Researcher: The target is a response regulatory domain-containing protein from Bacillaceae. What is the site like?

Modeller: It centres on a helix with exposed hydrophobic side chains, bordered by loops and a patch rich in basic residues. All structures and binding effects here are computed predictions, not laboratory measurements.

Researcher: The target's sequence is: MINVLIVEDDAMVSHINAIYLNQIEGFHLEGQVASVAEARDVIKQQPIDLILLDIYMPQQTGLELLSYIRKYEKGIDVIIISAASDTDSIQYALQNGVSDYIIKPFQFERFQHALLSYQEKQRIVKEKKQLNQSELDQLLGGDLPEKEDDQPMLPKGITQQTLTQISECVQAFGDKGFSTEQLANEVGMSRISIRKYLSFLEQQQVITSYIAYGNVGRPLTMYKCLPHRQAMIATYLE

The starting design, a 70-residue minibinder, is: MTEEEEIDRAVEQLVDFLGGSADPAKLRRLIKSISEAVPDYSLQEIVDHLMDLFESGQYDMIELLEKVKQ

Co-folded model of the target and the binder:
Amino acid sequence: MINVLIVEDDAMVSHINAIYLNQIEGFHLEGQVASVAEARDVIKQQPIDLILLDIYMPQQTGLELLSYIRKYEKGIDVIIISAASDTDSIQYALQNGVSDYIIKPFQFERFQHALLSYQEKQRIVKEKKQLNQSELDQLLGGDLPEKEDDQPMLPKGITQQTLTQISECVQAFGDKGFSTEQLANEVGMSRISIRKYLSFLEQQQVITSYIAYGNVGRPLTMYKCLPHRQAMIATYLE
Amino acid sequence: MTEEEEIDRAVEQLVDFLGGSADPAKLRRLIKSISEAVPDYSLQEIVDHLMDLFESGQYDMIELLEKVKQ
Repeated sequence: MINVLIVEDDAMVSHINAIYLNQIEGFHLEGQVASVAEARDVIKQQPIDLILLDIYMPQQTGLELLSYIRKYEKGIDVIIISAASDTDSIQYALQNGVSDYIIKPFQFERFQHALLSYQEKQRIVKEKKQLNQSELDQLLGGDLPEKEDDQPMLPKGITQQTLTQISECVQAFGDKGFSTEQLANEVGMSRISIRKYLSFLEQQQVITSYIAYGNVGRPLTMYKCLPHRQAMIATYLE
Repeated sequence: MTEEEEIDRAVEQLVDFLGGSADPAKLRRLIKSISEAVPDYSLQEIVDHLMDLFESGQYDMIELLEKVKQ
């Protein structure tokens, strides 16, 4: 159970955020306060694990509370929920190690994602005394679309052997964009045959597409590999 | 005017504001929940503030109403 403090000067917004928090299991609302001074008092008196913080408050910015926490209460994590979207505020928050930064307005799904991500990271850190590099990269890289029961199954008409050939060529382009024709030529396949593999790889977010415009001629669909996703190609080749 | 009649009027205002798409029973529960949590606010202040929040887009009203009372 994660003990949460909401710091929000608008009492109705605070209550609405509490309604959202109550939809998510594993969190307990310890309190709601409207000022930095009240937040500091609660932190001293009650076990707080996580603060949901609006940094845009009239008398004292929530950035002051963040500074206080980092100096005196290093065990408390912070998720910012604020209308402040200026780069200075965001940079300051990131430099002070916030767990997430949610810009208003937001959908419930973004709020839920922040809290579930936080909860998962806390579970991993508490259950393991050491992490290998892969586990650490997952922890720091955030969520990927990754249900275990979504283990890659090859669609009808796609073979592992051909996918291997295509994936090797795609990786060889690296950060460079490529066209269907360029890939087809490198693999030695027809453009029609290649397109189903490109569609599959794009669906799996291994590659992305964009439109390239030239000075003459019609727009050309280009693809590029998403470098942080290259390791995921291996799951389909096994 | 009774408290329930005041709440009924507040619900009616929000239904009119939302073009009739919101469930009045869920609106009533939201208004009562806020009134209990923020007793310093009058019902009209709650209505006005909710309208401001929804006009600014800070919350999706239908989404919020689905989260009330579960």

What happens with methionine in place of Ala37, which rests against the target's His15 from the binder's second helix?

Modeller: This mutant is predicted to bind worse. Methionine still meets His15, but the binder's Ser33 loses its backbone hydrogen bond to that histidine. A longer side chain may disturb the close approach that alanine allows.

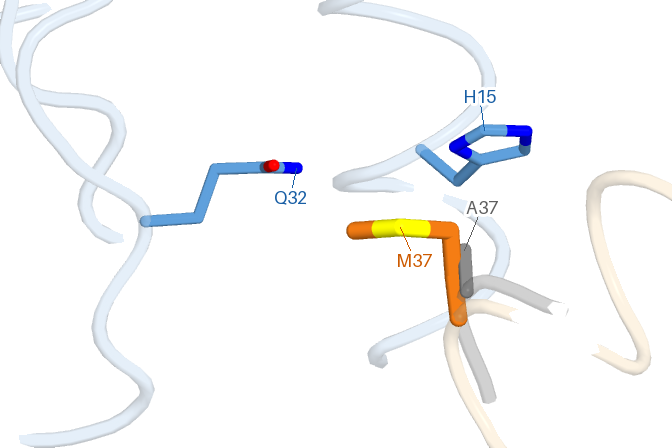
Methionine in place of Ala37 near the target's His15 and Gln32, with the old side chain gray, the new one orange and target residues blue. Each close-up shows one of several predicted models, with close polar atoms joined by dashes; the text counts only contacts that most of the models share.

Researcher: Leu53, in the binder's third helix, leans on the target's Val13. What about isoleucine there?

Modeller: Predicted binding is about the same, so the starting design remains the current lead. Isoleucine only grazes the target's Met12, Val13 and Ile16. The binder's Tyr59 gains contact with the target's Phe106, while Ser33 loses its backbone bond to the target's His15. Keeping the same hydrophobic volume probably makes the swap tolerable.

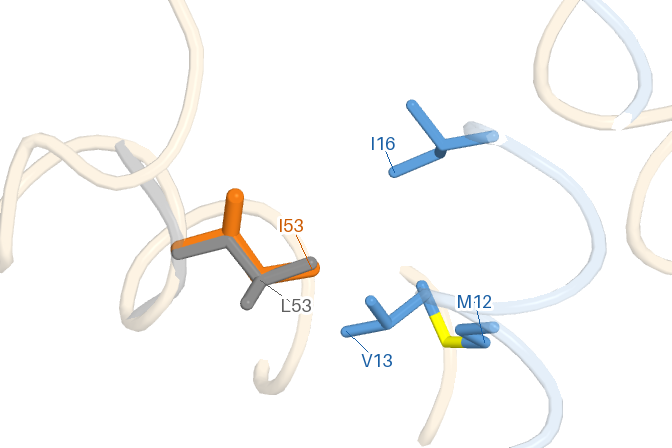
Isoleucine in place of Leu53, with the target's Met12, Val13 and Ile16.

Researcher: And tryptophan in place of Leu64, which lies against the target's Ile16 and Tyr20 from the fourth helix?

Modeller: The prediction is far worse binding. Tryptophan touches the target's Ile19 and Tyr20, but the binder's Glu63 loses its hydrogen bond and packing with the target's Phe108, and the binder's Lys67 comes away from Tyr20. The bulky ring seems to dislodge its neighbours.

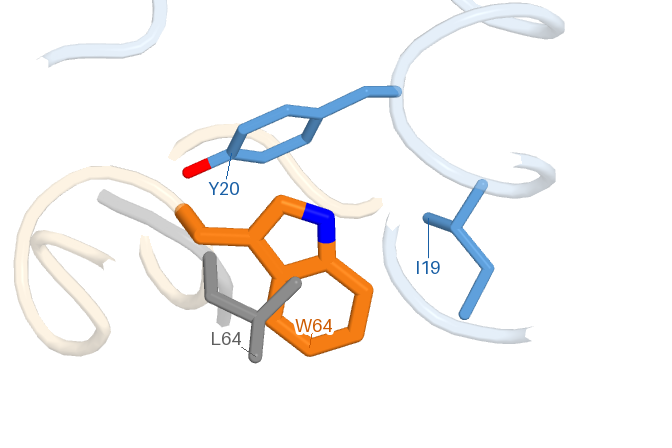
Tryptophan in place of Leu64, with the target's Ile19 and Tyr20.

Researcher: Gly57, in a binder loop, just brushes the target's Pro105. How does phenylalanine fare?

Modeller: It is predicted to bind worse. The ring does settle against Pro105, so the contacts don't explain the result. Glycine can adopt backbone angles that other residues find costly, and this loop may depend on that.

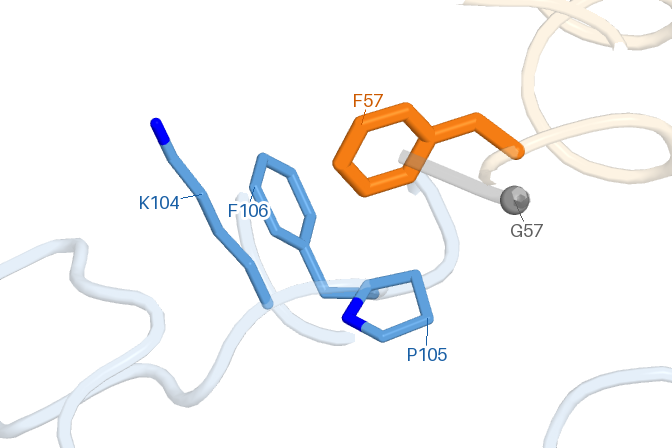
Phenylalanine in place of Gly57, with the target's Lys104, Pro105 and Phe106.

Researcher: Back at Leu53, against the target's Val13, what does serine do?

Modeller: That mutant is predicted to bind far worse. It has no reliable modelled placement on the target, so its contacts can't be read. A small polar side chain presumably cannot supply the hydrophobic bulk that leucine and isoleucine provide.

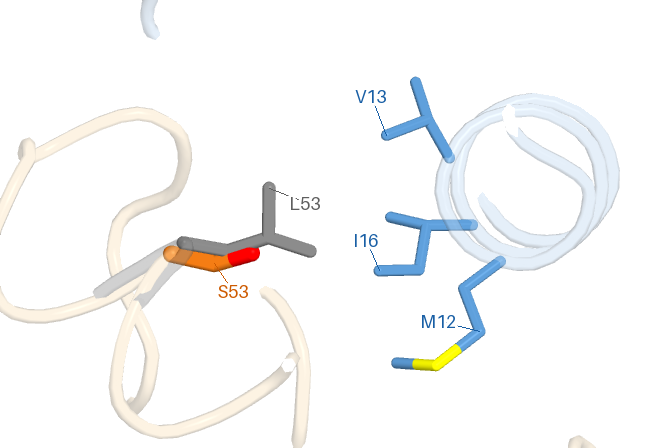
Serine in place of Leu53, laid onto the earlier design's pose, with the target's Met12, Val13 and Ile16.

Researcher: What about isoleucine in place of Leu30, a second-helix residue that only skims the target's Ile19?

Modeller: Binding is predicted to be worse. Isoleucine makes no consistent contact with the target, though there was little to lose. Its branch next to the backbone may suit the helix or the binder's own packing less well.

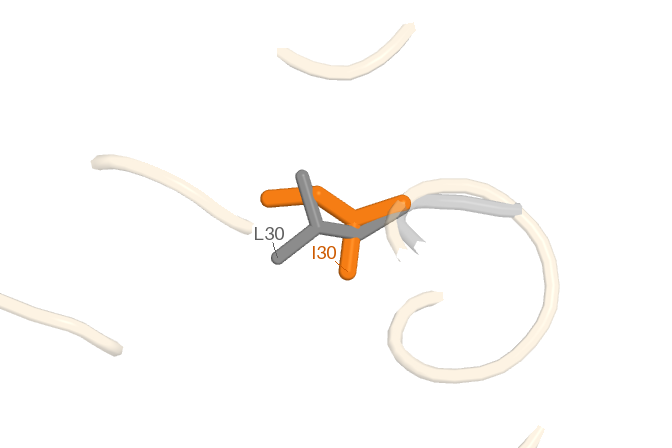
Isoleucine in place of Leu30, with no target residue close enough to be drawn.

Researcher: Val68, near the binder's C-terminus, also grazes the target's Ile19. What if it becomes isoleucine?

Modeller: There is no real change in predicted binding, and the substitution isn't kept. The extra carbon brings fuller contact with Ile19, but that apparently counts for little here.

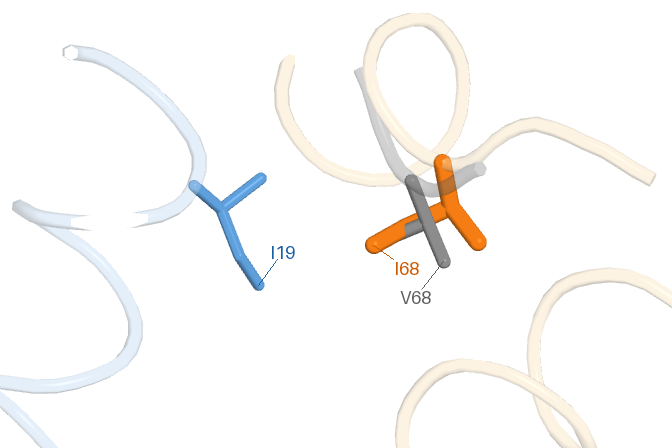
Isoleucine in place of Val68, with the target's Ile19.

Researcher: The binder's loop residue Tyr59 covers the target's Val13, Ile16 and Tyr20 and hydrogen-bonds to its Asn17. How about histidine?

Modeller: With histidine, the design is predicted to bind worse. Only the Ile16 contact survives, and the binder's Ile34 also loses touch with the target's His15. The smaller, more polar ring probably cannot span this hydrophobic surface.

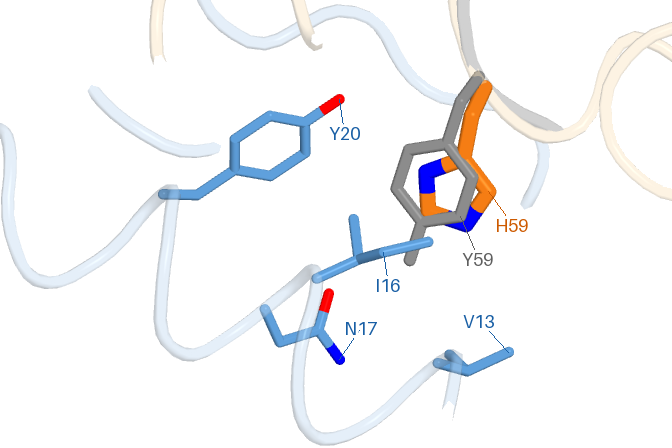
Histidine in place of Tyr59, with the target's Val13, Ile16, Asn17 and Tyr20.

Researcher: And valine in place of Leu53, the residue resting on the target's Val13?

Modeller: Valine is predicted to bind worse, though the drop is smaller than with serine. It scarcely reaches Val13. Taken together, the substitutions suggest that this position needs a hydrophobic side chain of leucine's size, with shape mattering less.

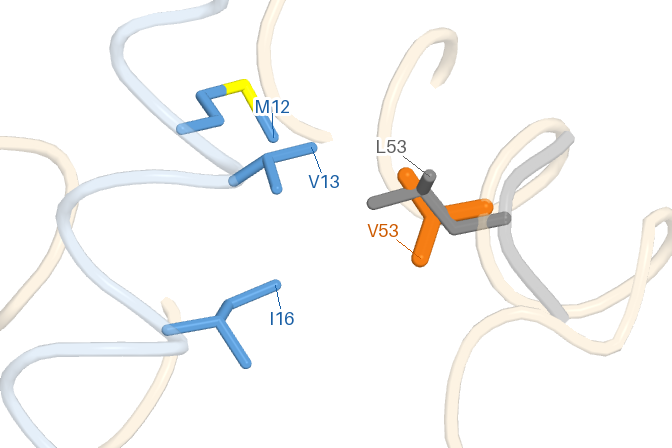
Valine in place of Leu53, with the target's Met12, Val13 and Ile16.

Researcher: Ile34, in the second helix, sits against the target's Met12 and His15. What does phenylalanine do there?

Modeller: This mutant is predicted to bind better and becomes the current lead. The ring keeps both contacts and adds the target's Ile16, probably filling hydrophobic space that isoleucine leaves open. Elsewhere, the binder's Tyr59 gains the target's Phe106, while its His49 and Leu64 stop packing against the target's Asp10 and Tyr20, respectively.

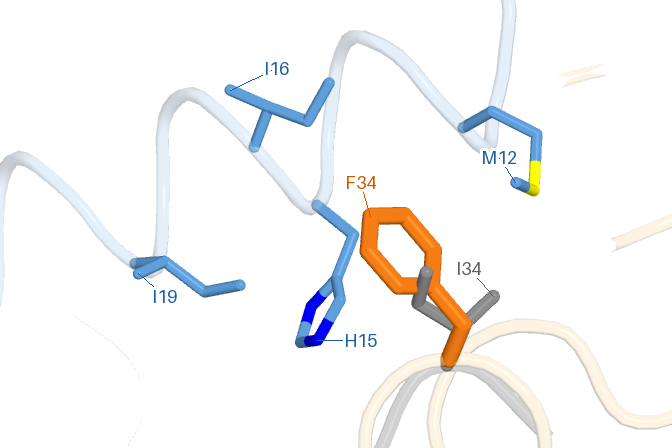
Phenylalanine in place of Ile34, with the target's Met12, His15, Ile16 and Ile19.

Researcher: In the current lead, Asp52 of the third helix forms a salt bridge with the target's Arg218. What about arginine in its place?

Modeller: Predicted binding stays about level, so aspartate remains. Arginine has no lasting target contact, and the binder's Leu64 regains the target's Tyr20. The salt bridge seems to contribute little, perhaps because water competes for these charges.

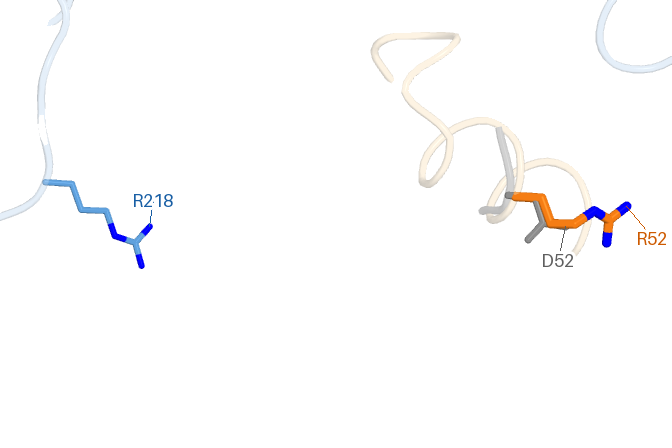
Arginine in place of Asp52, with the target's Arg218.

Researcher: What about tryptophan in place of Phe34, which now touches the target's Met12, His15 and Ile16?

Modeller: Far worse binding is predicted. Tryptophan keeps those contacts, reaches the target's Ile19 and hydrogen-bonds to the backbone of Met12. Other contacts appear too, including a salt bridge from the binder's Glu55 to the target's Arg191. However, the binder's Ile46, Leu53 and Lys67 lose the target's Met12, Val13 and Tyr20, respectively. The larger ring may overfill a space that suits phenylalanine.

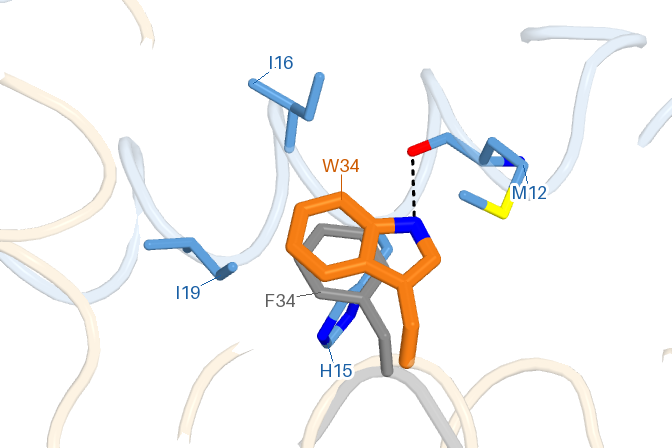
Tryptophan in place of Phe34, with the target's Met12, His15, Ile16 and Ile19.

Researcher: Leu64 contacts the target's Ile16 and Ile19 in the current lead. How does valine fare?

Modeller: It is predicted to bind better, and the current lead now carries both Phe34 and Val64. Valine lies against the target's Tyr20. The binder's Phe34 extends to the target's Ile19, and its Leu53 moves from the target's Val13 to Met12 and Ile16. A smaller side chain may let the neighbours settle in, which would fit tryptophan's poor showing here.

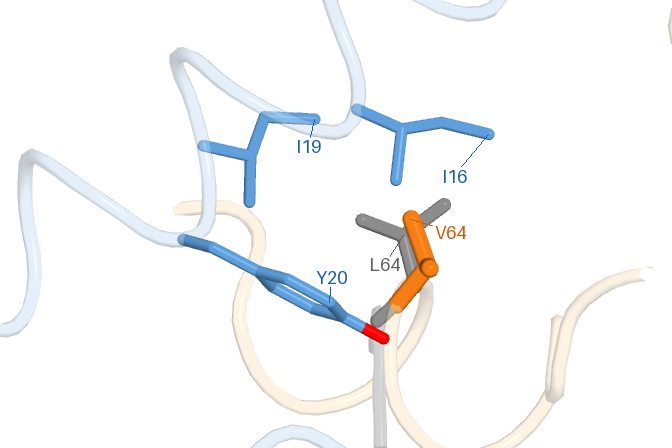
Valine in place of Leu64, with the target's Ile16, Ile19 and Tyr20.

Researcher: And serine in place of Asp60, a loop residue only lightly touching the target's Tyr20 and Lys196?

Modeller: The mutant is predicted to bind far worse. Serine holds no stable target contact, and the newly gained contacts of the binder's Phe34 and Leu53 disappear. Leu53 returns to the target's Val13, and the binder's His49 hydrogen-bonds to the target's Asp10. Aspartate may steady the start of the fourth helix or attract Lys196, but its faint contacts leave the cause uncertain.

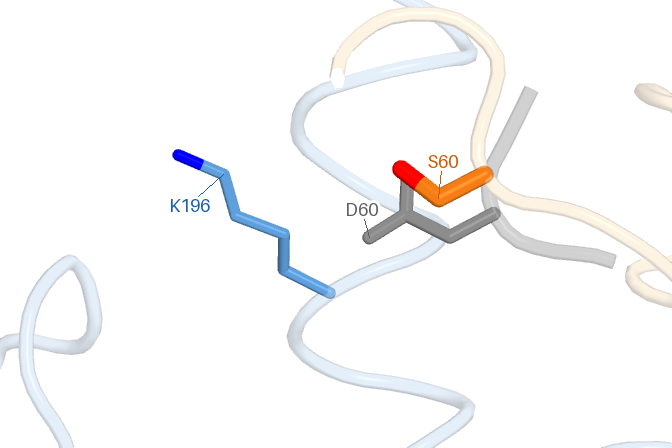
Serine in place of Asp60, with the target's Lys196.

Researcher: Ile62, in the fourth helix, meets the target's Ile192. What happens with threonine?

Modeller: Predicted binding is essentially unchanged, and isoleucine stays. Threonine also rests on Ile192, so a smaller, partly polar branched residue appears sufficient.

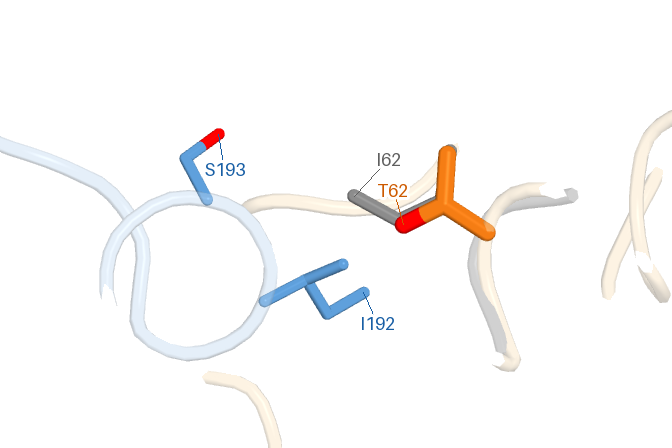
Threonine in place of Ile62, with the target's Ile192 and Ser193.

Researcher: What about glutamine in place of Ala37, beside the target's His15?

Modeller: Glutamine is predicted to bind far worse. It keeps the His15 contact and adds a hydrogen bond to the target's Gln32, so the contacts alone don't account for this. Since methionine also fares poorly, a small residue likely fits best.

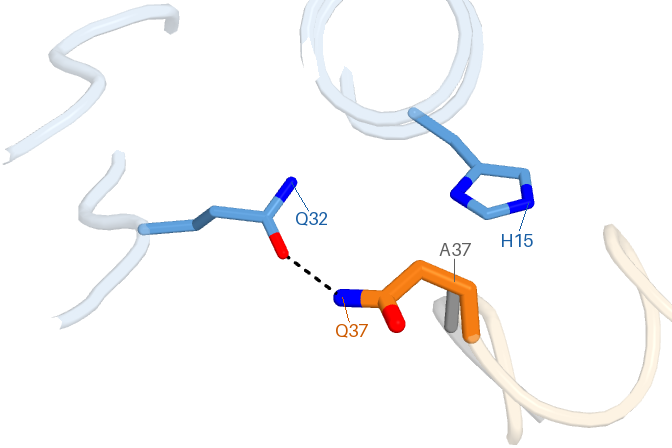
Glutamine in place of Ala37, with the target's His15 and Gln32.

Researcher: Lys67, in the fourth helix, lies along the target's Tyr20, Gln23 and Phe108, with a backbone hydrogen bond to Gln23. And if it becomes proline?

Modeller: Then the design is predicted to bind far worse. Proline makes no steady contact with the target. The binder's Met61 and Val64 pick up the target's Tyr20 and Gln23, respectively, but its Leu53 loses the target's Met12, and its Tyr59 loses the target's Val13 and Lys104. Proline lacks both lysine's reach and a backbone NH, so it probably distorts the helix end as well as removing packing.

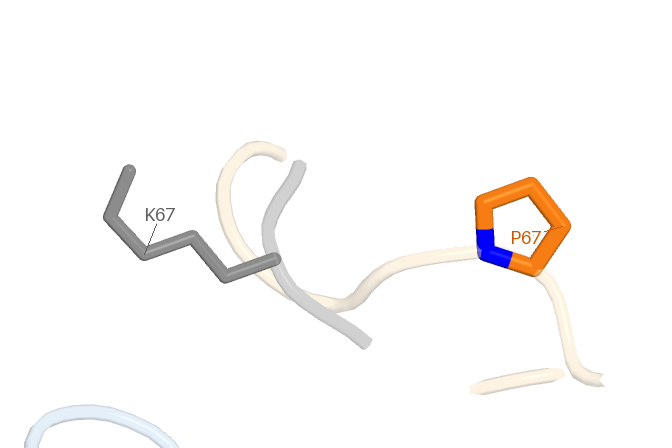
Proline in place of Lys67, with no target residue close enough to be drawn.

Researcher: Which design is best overall?

Modeller: The one with phenylalanine in place of Ile34 and valine in place of Leu64. It is predicted to bind far better than the start, with a confidently modelled interface. Its sequence is: MTEEEEIDRAVEQLVDFLGGSADPAKLRRLIKSFSEAVPDYSLQEIVDHLMDLFESGQYDMIEVLEKVKQ

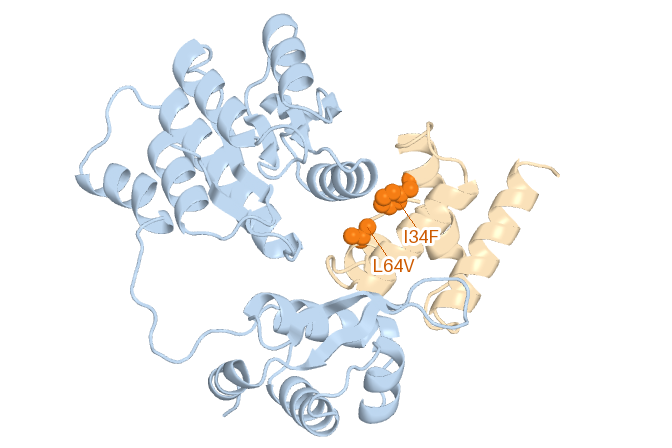
The whole final complex, with the target pale blue, the binder pale orange and the side chains that differ from the start as orange spheres.

Researcher: So what does this target want from a binder?

Modeller: The predictions favor well-fitted hydrophobic cover for the target's Met12, Val13, His15, Ile16, Ile19 and Tyr20. On the binder, that means phenylalanine at 34, a leucine-sized hydrophobic residue at 53, tyrosine at 59 and compact valine at 64. They also favor keeping Leu30, small Ala37, the loop's Gly57 and Asp60, and Lys67 reaching toward the target's Gln23 and Phe108. Positions 52, 62 and 68 tolerate the substitutions tried.

They argue against tryptophan at 34 or 64, longer side chains at 37, smaller ones at 53 or 59, and proline at 67. An added contact or hydrogen bond is no guarantee of better predicted binding, especially when neighbouring residues lose theirs.